# An antibody Fv against a bacterial DUF3343 domain-containing protein

The starting antibody covered a largely helical surface of the target, a bacterial DUF3343 domain-containing protein. Its heavy chain lay along a stretch rich in histidine and arginine, and its light chain lay over a neighbouring patch of alanine and glycine. All structures and binding effects described here were computed, and none was measured.

Target: MVNDQDYVAIFHSIHRVLRAEQLLKQRQVAFLLIPVPRKLTSDCGLALRIAPANLAAVFAELAGAGLLPPELYQLRGGEYVALDPEALAPSAGTT

Starting Fv: VH: QVQLQESGPGLVKPSETLSLTCAVSGYSVSSLYNLGWIRQPPGKGLEWIGSIYDDGETYYNPSLKSRVTISVDTSKNQFSLKLSSVTAADTAVYYCAGEGDNFGLFDNWGQGTLVTVSS VL: QSVLTQPPSVSAAPGQKVTISCSGSSSDIGNRFISWYQQLPGTAPKRLIYDNSKRSSGIPDRFSGSKSGTSATLGITGLQTGDEADYYCGTYGNGIISVFGGGTKLEIK

Here is the predicted structure of the unmutated complex.
């Protein structure tokens, strides 16, 4: 189940989505692993469901590990809106 | 501690296949996330050749992709590199390396083995 | 050529401080976790720093890492003659491939 305003990140590889799950769990960043919604594909697969409050933290980690998803959507009023995942990567990182 | 050791012929003729094996001890090869090969031509920098991941997927440097095969033998706790159709440009020190689970790239390296390609 | 750019060499006297830079694009450095490697003469690389600024186990705190914008920096204080080595930055490439900088030779004079 995807709540309104939630994001769905789709990886074209089971390897990549499971690696992303491992990273986010290790870094204690909140997400859910879900089946890809049928509205987005007829293929079976896994995706990350991301609440809006967690989006920035998730994308900072994914970008750092070279795991930006190729596709990102947001559920808005029952419709999935495609977004550019690279626009959500942090433009500068400092530590 | 994880230890890695390269082995294989130090001399390979042009057009033949370079074949190396990395023996892993201290951990199972299946418990390391990323098993990779890196080379360094004499006096030059490090060049990533390719990696095999814990689910069996392989990724190769695009400049070498058509000539590279990396595989794992879990029964011997080893992984290997094959580089086909070698030339003098493939003369280098070859390292095997492993990435643990801290998302920090390769944290364990073999000592390296020089492979010379010469007629 | 590497997409990660390092100066070919730096030099300093024992006891001093040096910094080594690694620069690239936003997608090559800015949003990537950066690792640093030391390669002593005739030896394999050893990872010093990962996740931009975390020291590997056993690495003394005179080695430090930081990143600002599209430039990562390795800092070494209290230089010792045993620090004379080649230093490489490394990142995840596109997908899950690895990329190394061209390397920087540190000379202790």
């Amino acid at each position: 189940m995807v709540n309104d305003q939630d994001y769905v990140a789709i990886f074209h590889s089971i390897h990549r989505v499971l690696r992303a799950e491992q990273l986010l769990k290790q870094r204690q960043v909140a997400f859910l692993l879900i089946p890809v919604p049928r509205k987005l594909t007829s293929d079976c697969g896994l995706a990350l469901r991301i609440a809006p409050a967690n989006l920035a933290a998730v994308f900072a980690e994914l970008a750092g590990a070279g795991l930006l998803p190729p596709e990102l959507y947001q559920l808005r009023g029952g419709e999935y809106v495609a977004l550019d995942p690279e626009a959500l990567a942090p433009s500068a990182g400092t530590t | 501690q994880v230890q890695l050791q390269e082995s294989g012929p130090g001399l390979v003729k042009p057009s033949e296949t370079l074949s190396l094996t990395c023996a892993v001890s201290g951990y199972s090869v299946s418990s390391l996330y990323n098993l990779g090969w890196i080379r360094q031509p004499p006096g030059k920098g490090l060049e990533w050749i390719g990696s095999i991941y814990d689910d069996g997927e392989t990724y190769y440097n695009p400049s070498l992709k058509s000539r590279v095969t990396i595989s794992v033998d879990t029964s011997k706790n080893q992984f290997s590199l094959k580089l086909s159709s070698v030339t003098a440009a493939d003369t280098a020190v070859y390292y095997c390396a492993g990435e643990g689970d801290n998302f920090g790239l390769f944290d364990n390296w073999g000592q390296g083995t020089l492979v010379t390609v010469s007629s | 050529q590497s997409v990660l750019t390092q100066p070919p060499s730096v030099s300093a006297a024992p006891g001093q401080k040096v910094t080594i830079s690694c620069s690239g694009s936003s997608s090559d450095i800015g949003n990537r976790f950066i690792s640093w490697y030391q390669q002593l003469p005739g030896t394999a690389p050893k990872r010093l720093i990962y996740d931009n600024s975390k020291r590997s186990s056993g690495i003394p705190d005179r080695f430090s890492g930081s990143k600002s914008g599209t430039s990562a920096t390795l800092g070494i204080t209290g230089l010792q003659t045993g620090d004379e080595a080649d230093y490489y930055c490394g990142t995840y490439g596109n997908g899950i491939i690895s990329v190394f900088g061209g390397g920087t030779k540190l000379e202790i004079k």

Residues are numbered sequentially along each chain, not by an antibody convention. Each step mutated the reference, meaning the best design up to that point.

Step 1. Heavy Y53F was combined with light Y92A/I96R. Heavy Y53 had packed on target H15, light Y92 had rested on target A65, and light I96 had grazed target H15, G66 and L67. The variant seemed, in the model, to bind far less strongly than the reference. No reliable pose emerged, and the loss could not be assigned to any one mutation.

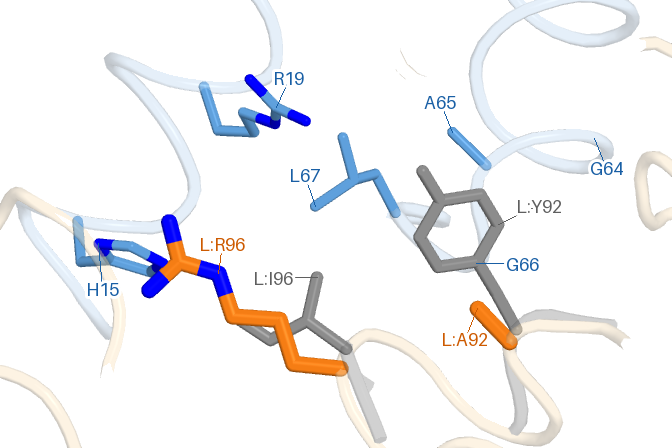
Light Y92A/I96R overlaid on the earlier pose near target H15, A65, G66 and L67, with old side chains gray, new ones orange and target residues blue. Dashes in these pictures mark polar contacts in a single prediction; the discussion ignores those that don't recur across predictions.

Step 2. Light I96R was tried alone, replacing the isoleucine at the edge of target H15, G66 and L67. The model suggested that it left affinity lower than before. The arginine lay against target R16, the pose shifted, and heavy Y33 and Y53 lost hold of target H15. Repulsion between the positive charges was the likely cause.

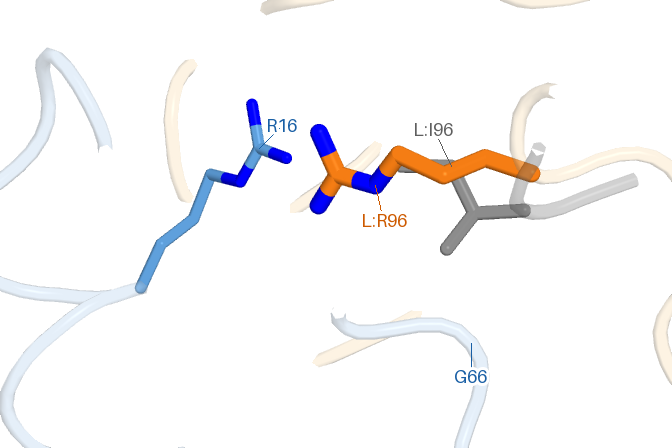
Light I96R beside target R16 and G66, with the old binder overlaid on the new pose.

Step 3. Heavy Y33R/Y53I was combined with light F33R. Both heavy tyrosines had touched target H15, with Y33 hydrogen-bonding to it and also packing on target R19. Light F33 had covered target R27, E61, G64 and A65. Under these mutations, predicted affinity moved sharply downward, and no dependable pose was found. Trading aromatic rings for positive charges near target arginines may have contributed.

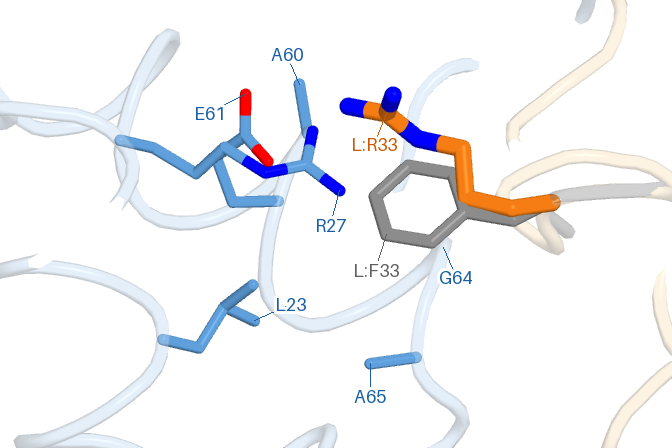
Light F33R overlaid on the earlier pose among target L23, R27, E61, G64 and A65.

Step 4. Light Y92D/G95D/I96Y altered CDR-L3, where Y92 had packed on target A65, while G95 and I96 had skimmed the region around target G66. Interaction with the target was predicted to be strongly disfavoured. The model could not place the variant with confidence. Added charge and bulk perhaps suited this small nonpolar patch poorly.

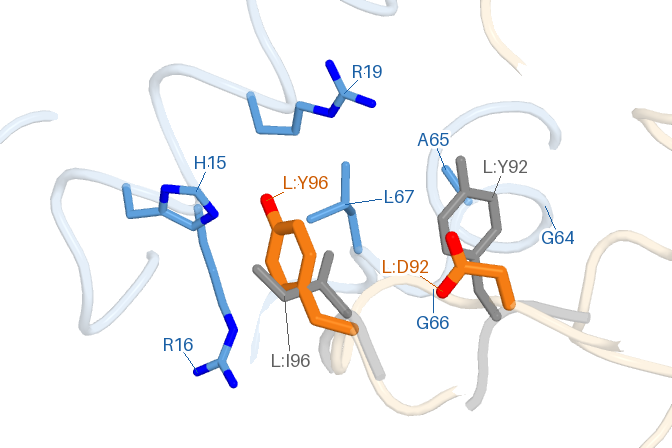
Light Y92D/I96Y overlaid on the earlier pose near target R16, A65, G66 and L67.

Step 5. Light R32H replaced an arginine that hydrogen-bonded to the backbone of target A63 and packed on target G66. The variant appeared to bind less strongly in the prediction. Histidine only brushed these residues, probably because it lacked the reach of arginine. Heavy D55 gained a salt bridge to target R16, but heavy Y33 and Y53 lost their contacts with target H15.

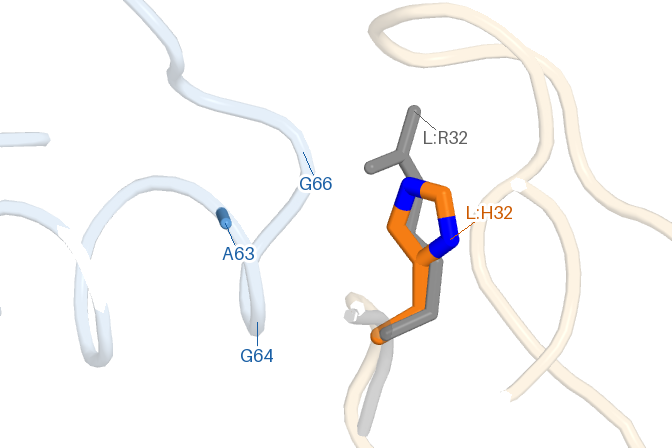
Light R32H near target A63, G64 and G66.

Step 6. Light Y92P replaced the tyrosine resting on target A65. The model put affinity higher than before. Proline packed on both target A65 and G66, and its rigid ring may have held the loop in a suitable shape. This variant became the reference.

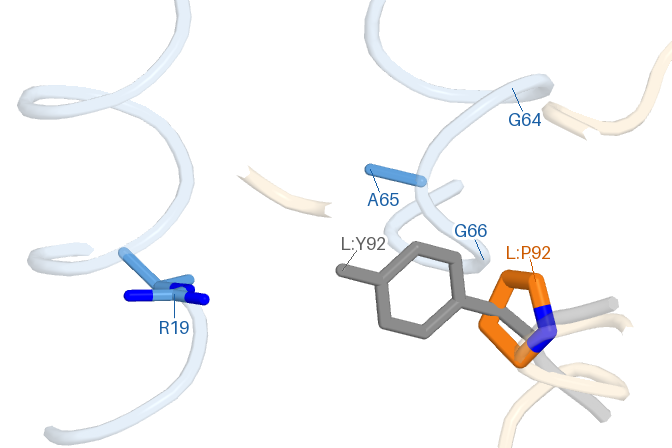
Light Y92P near target G64, A65 and G66.

Step 7. Heavy Y59L changed a CDR-H2 residue that had only grazed target H15. Under this mutation, computed affinity moved upward. Leucine made just a glancing contact with target R16, while light I96 gained packing on target L67 and heavy D55 lost a hydrogen bond to target H15. These contacts did not clearly explain the gain. The mutation was carried forward.

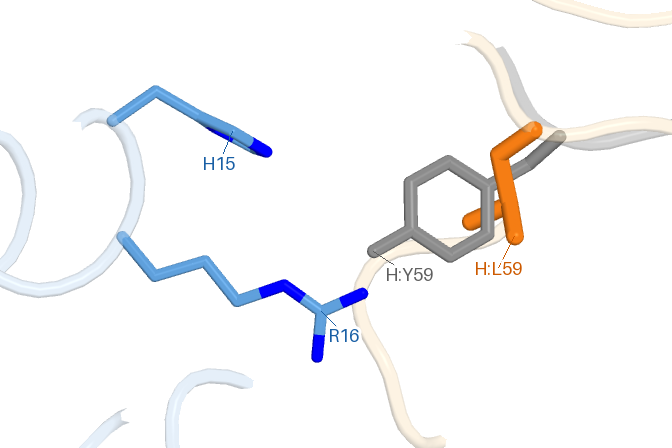
Heavy Y59L near target H15 and R16.

Step 8. Light F33S removed the ring that lay across target R27, E61, G64 and A65, at a position whose backbone hydrogen-bonded to target G64. Interaction was expected to be strongly disfavoured. No credible pose remained, which suggested that this broad nonpolar contact anchored the light chain.

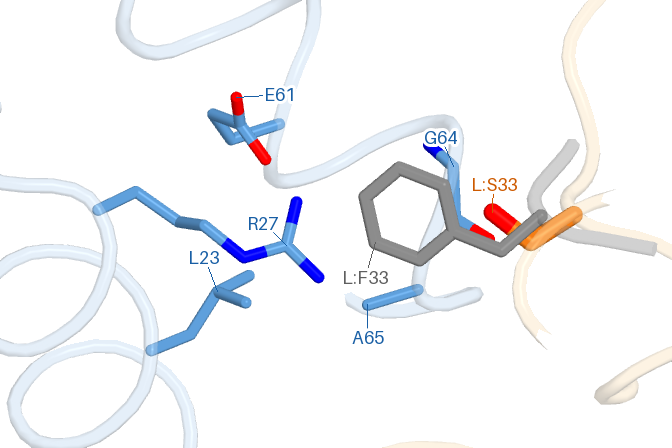
Light F33S among target L23, R27, E61, G64 and A65.

Step 9. Heavy Y33P replaced the tyrosine that hydrogen-bonded to target H15 and packed on target H15 and R19. The modelled variant seemed to bind less strongly than the reference. Proline kept only the packing on target R19. Heavy E57 also lost its bond to target H15, and heavy G100 and D101 lost theirs to target R19, so the tyrosine probably supported a wider polar network.

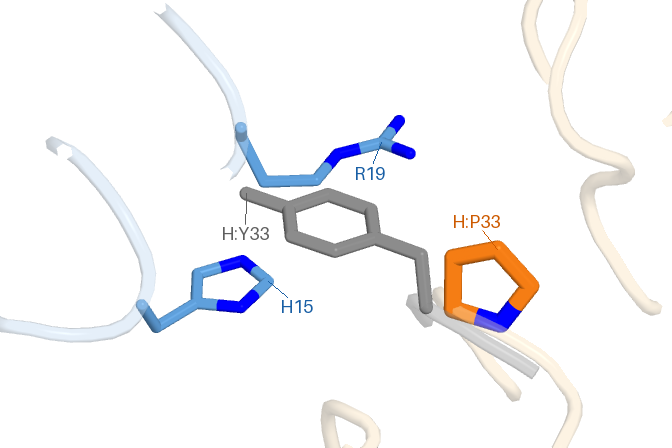
Heavy Y33P beside target H15 and R19.

Step 10. Heavy Y33P was combined with light F33L/I96L. Heavy Y33 had engaged target H15 and R19, and light F33 had spanned target R27, E61, G64 and A65. Light I96 had packed on target L67 and shared a backbone hydrogen bond with target G66. The model suggested that affinity fell far below that of the reference. Light L96 preserved those contacts, but light L33 retained only target G64, and heavy P33 hardly reached target R19. The missing rings were the likelier cause.

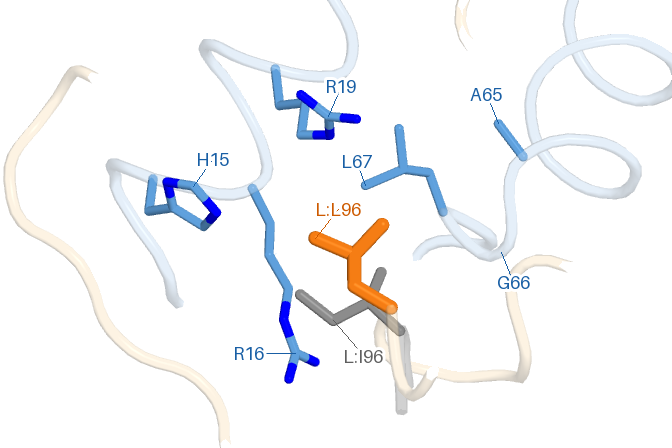
Light I96L near target H15, R16, G66 and L67.

Step 11. Light S26Y/N31W/P92Y changed CDR-L1 and restored the original tyrosine in CDR-L3. Light S26 had packed on target A92 and hydrogen-bonded to its backbone. Light N31 had touched target A63 and P90 and bonded to the backbone of target G64, while light P92 had covered target A65 and G66. Under these mutations, predicted affinity rose. Light W31 kept the contacts of asparagine, added packing on target L68 and A89, and hydrogen-bonded to the backbone of target P90. Light Y26 lay on target S91 and A92, light Y92 packed on target A65, and light G95 gained a backbone bond to target G66. Broader aromatic coverage plausibly helped, although the individual effects were not separated. The variant became the reference.

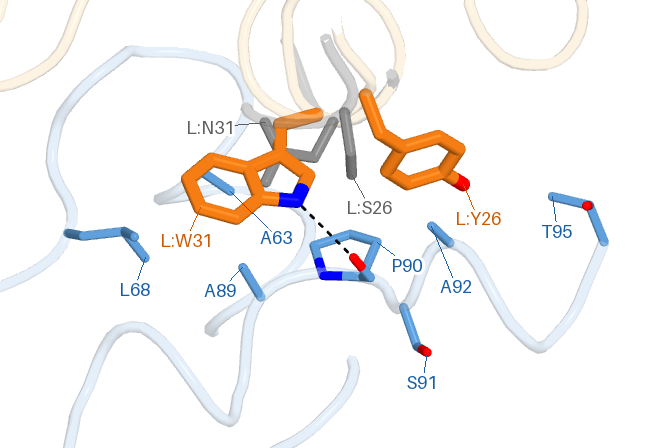
Light S26Y/N31W near target A63, L68, A89, P90, S91 and A92.

Step 12. Heavy L59Y/G100K was combined with light I96L. Heavy L59 had grazed target R16, the backbone of heavy G100 had bonded to target R19, and light I96 had held target G66 and L67. Interaction was computed to be strongly disfavoured, with no trustworthy pose. Lysine near target R19 may have been repelled, but the variant also undid the mutation adopted in step 7.

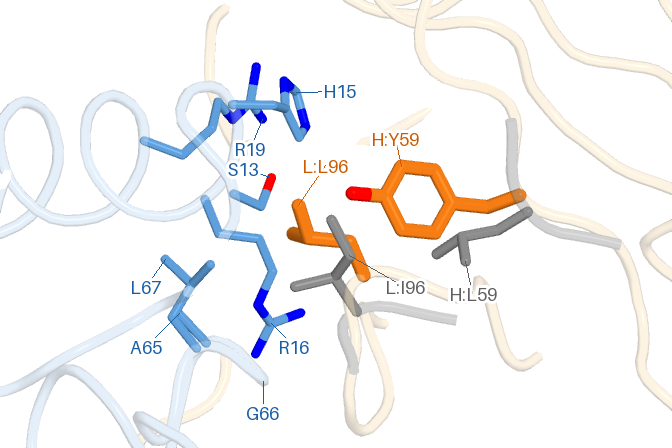
Heavy L59Y and light I96L near target H15, R16, G66 and L67.

Step 13. Light Y92F removed the hydroxyl from the tyrosine on target A65. In the model, the variant appeared to bind less strongly. The ring still packed there, but light G95 lost its backbone bond to target G66, and light F33 lost packing on target L23. The hydroxyl may have helped to position the surrounding loops.

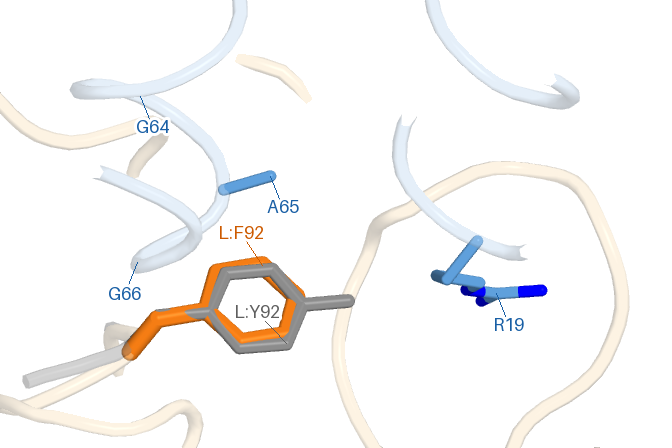
Light Y92F near target G64, A65 and G66.

Step 14. Heavy L59I exchanged the leucine at the fringe of target R16 for its isomer. The model indicated that affinity ended much lower than before. The direct contact stayed marginal, yet heavy D101 lost its salt bridge to target R19, and light F33 and I96 lost packing on target L23 and G66, respectively. Branching nearer the backbone may have disturbed the loop, though local contacts did not account for so large a drop.

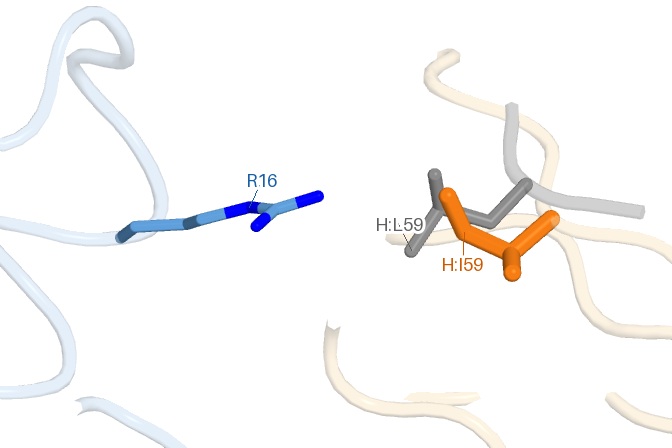
Heavy L59I near target R16.

Step 15. Light F33L was tried alone, replacing a ring that by then touched target L23, R27, E61, G64 and A65. Under this mutation, expected affinity dropped steeply. Leucine kept only the packing and backbone bond with target G64. Hydrophobicity alone was apparently insufficient without the broad, flat ring.

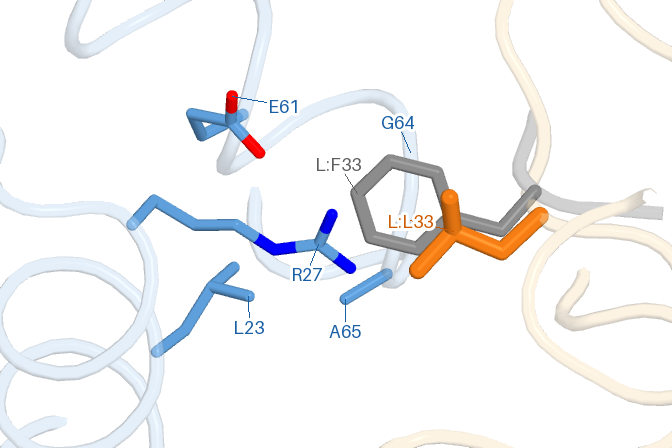
Light F33L among target L23, R27, E61, G64 and A65.

Step 16. Heavy Y33P/D101E was combined with light Y26S. Heavy Y33 had held target H15 and R19, and heavy D101 had formed a salt bridge with target R19 and hydrogen bonds with target Q22 and Q26. Light Y26 had packed on target S91 and A92. Interaction was predicted to be disfavoured. Heavy P33, heavy E101 and light S26 merely brushed target R19, Q26 and A92, respectively. Heavy Y33P had already been unfavourable alone, so the cost of the other mutations remained uncertain.

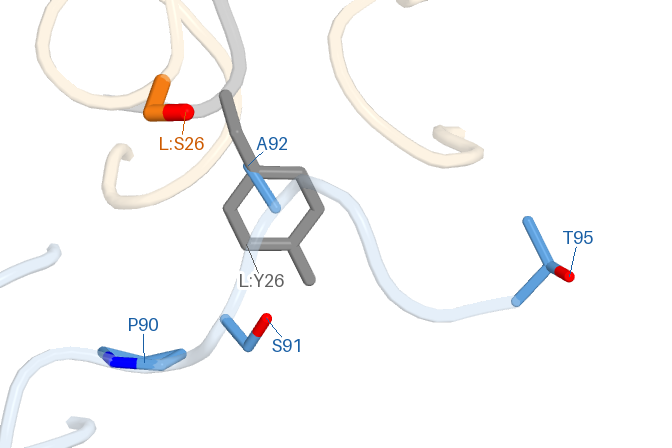
Light Y26S near target P90, S91 and A92.

The best design was that of step 11, which differed from the start by heavy Y59L and light S26Y/N31W. It was predicted to bind far more strongly than the starting Fv, and its interface was modelled with confidence.

Final Fv: VH: QVQLQESGPGLVKPSETLSLTCAVSGYSVSSLYNLGWIRQPPGKGLEWIGSIYDDGETLYNPSLKSRVTISVDTSKNQFSLKLSSVTAADTAVYYCAGEGDNFGLFDNWGQGTLVTVSS VL: QSVLTQPPSVSAAPGQKVTISCSGSYSDIGWRFISWYQQLPGTAPKRLIYDNSKRSSGIPDRFSGSKSGTSATLGITGLQTGDEADYYCGTYGNGIISVFGGGTKLEIK

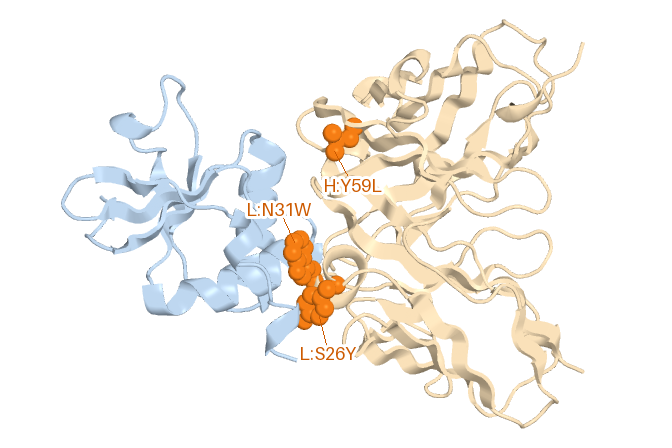
The whole final complex, with the target pale blue, the binder pale orange and side chains that differ from the start shown as orange spheres.

On the basic side of this target, the predictions favoured aromatic and acidic partners. Heavy Y33 and Y53 met target H15, heavy F103 lay along target R19 to Q26, and heavy E57, E99 and D101 paired with target R16 or R19. Leucine was preferred to tyrosine or isoleucine at heavy 59, despite little direct contact.

Across the rest of the site, the predictions favoured broad rings and hydrogen bonds to the target backbone. Light F33 covered the patch between target L23 and A65, light R32 reached target A63, and light G95 and I96 bonded to target G66, while light D51 paired with target R27. Light W31 and Y26, gained together, covered target L68 and A89 to A92. At light 92, proline beat tyrosine in the starting background, and tyrosine beat phenylalanine in the final one. The predictions argued against positive charge beside target R16, a shorter side chain at light 32, and loss of the ring at heavy 33 or light 33.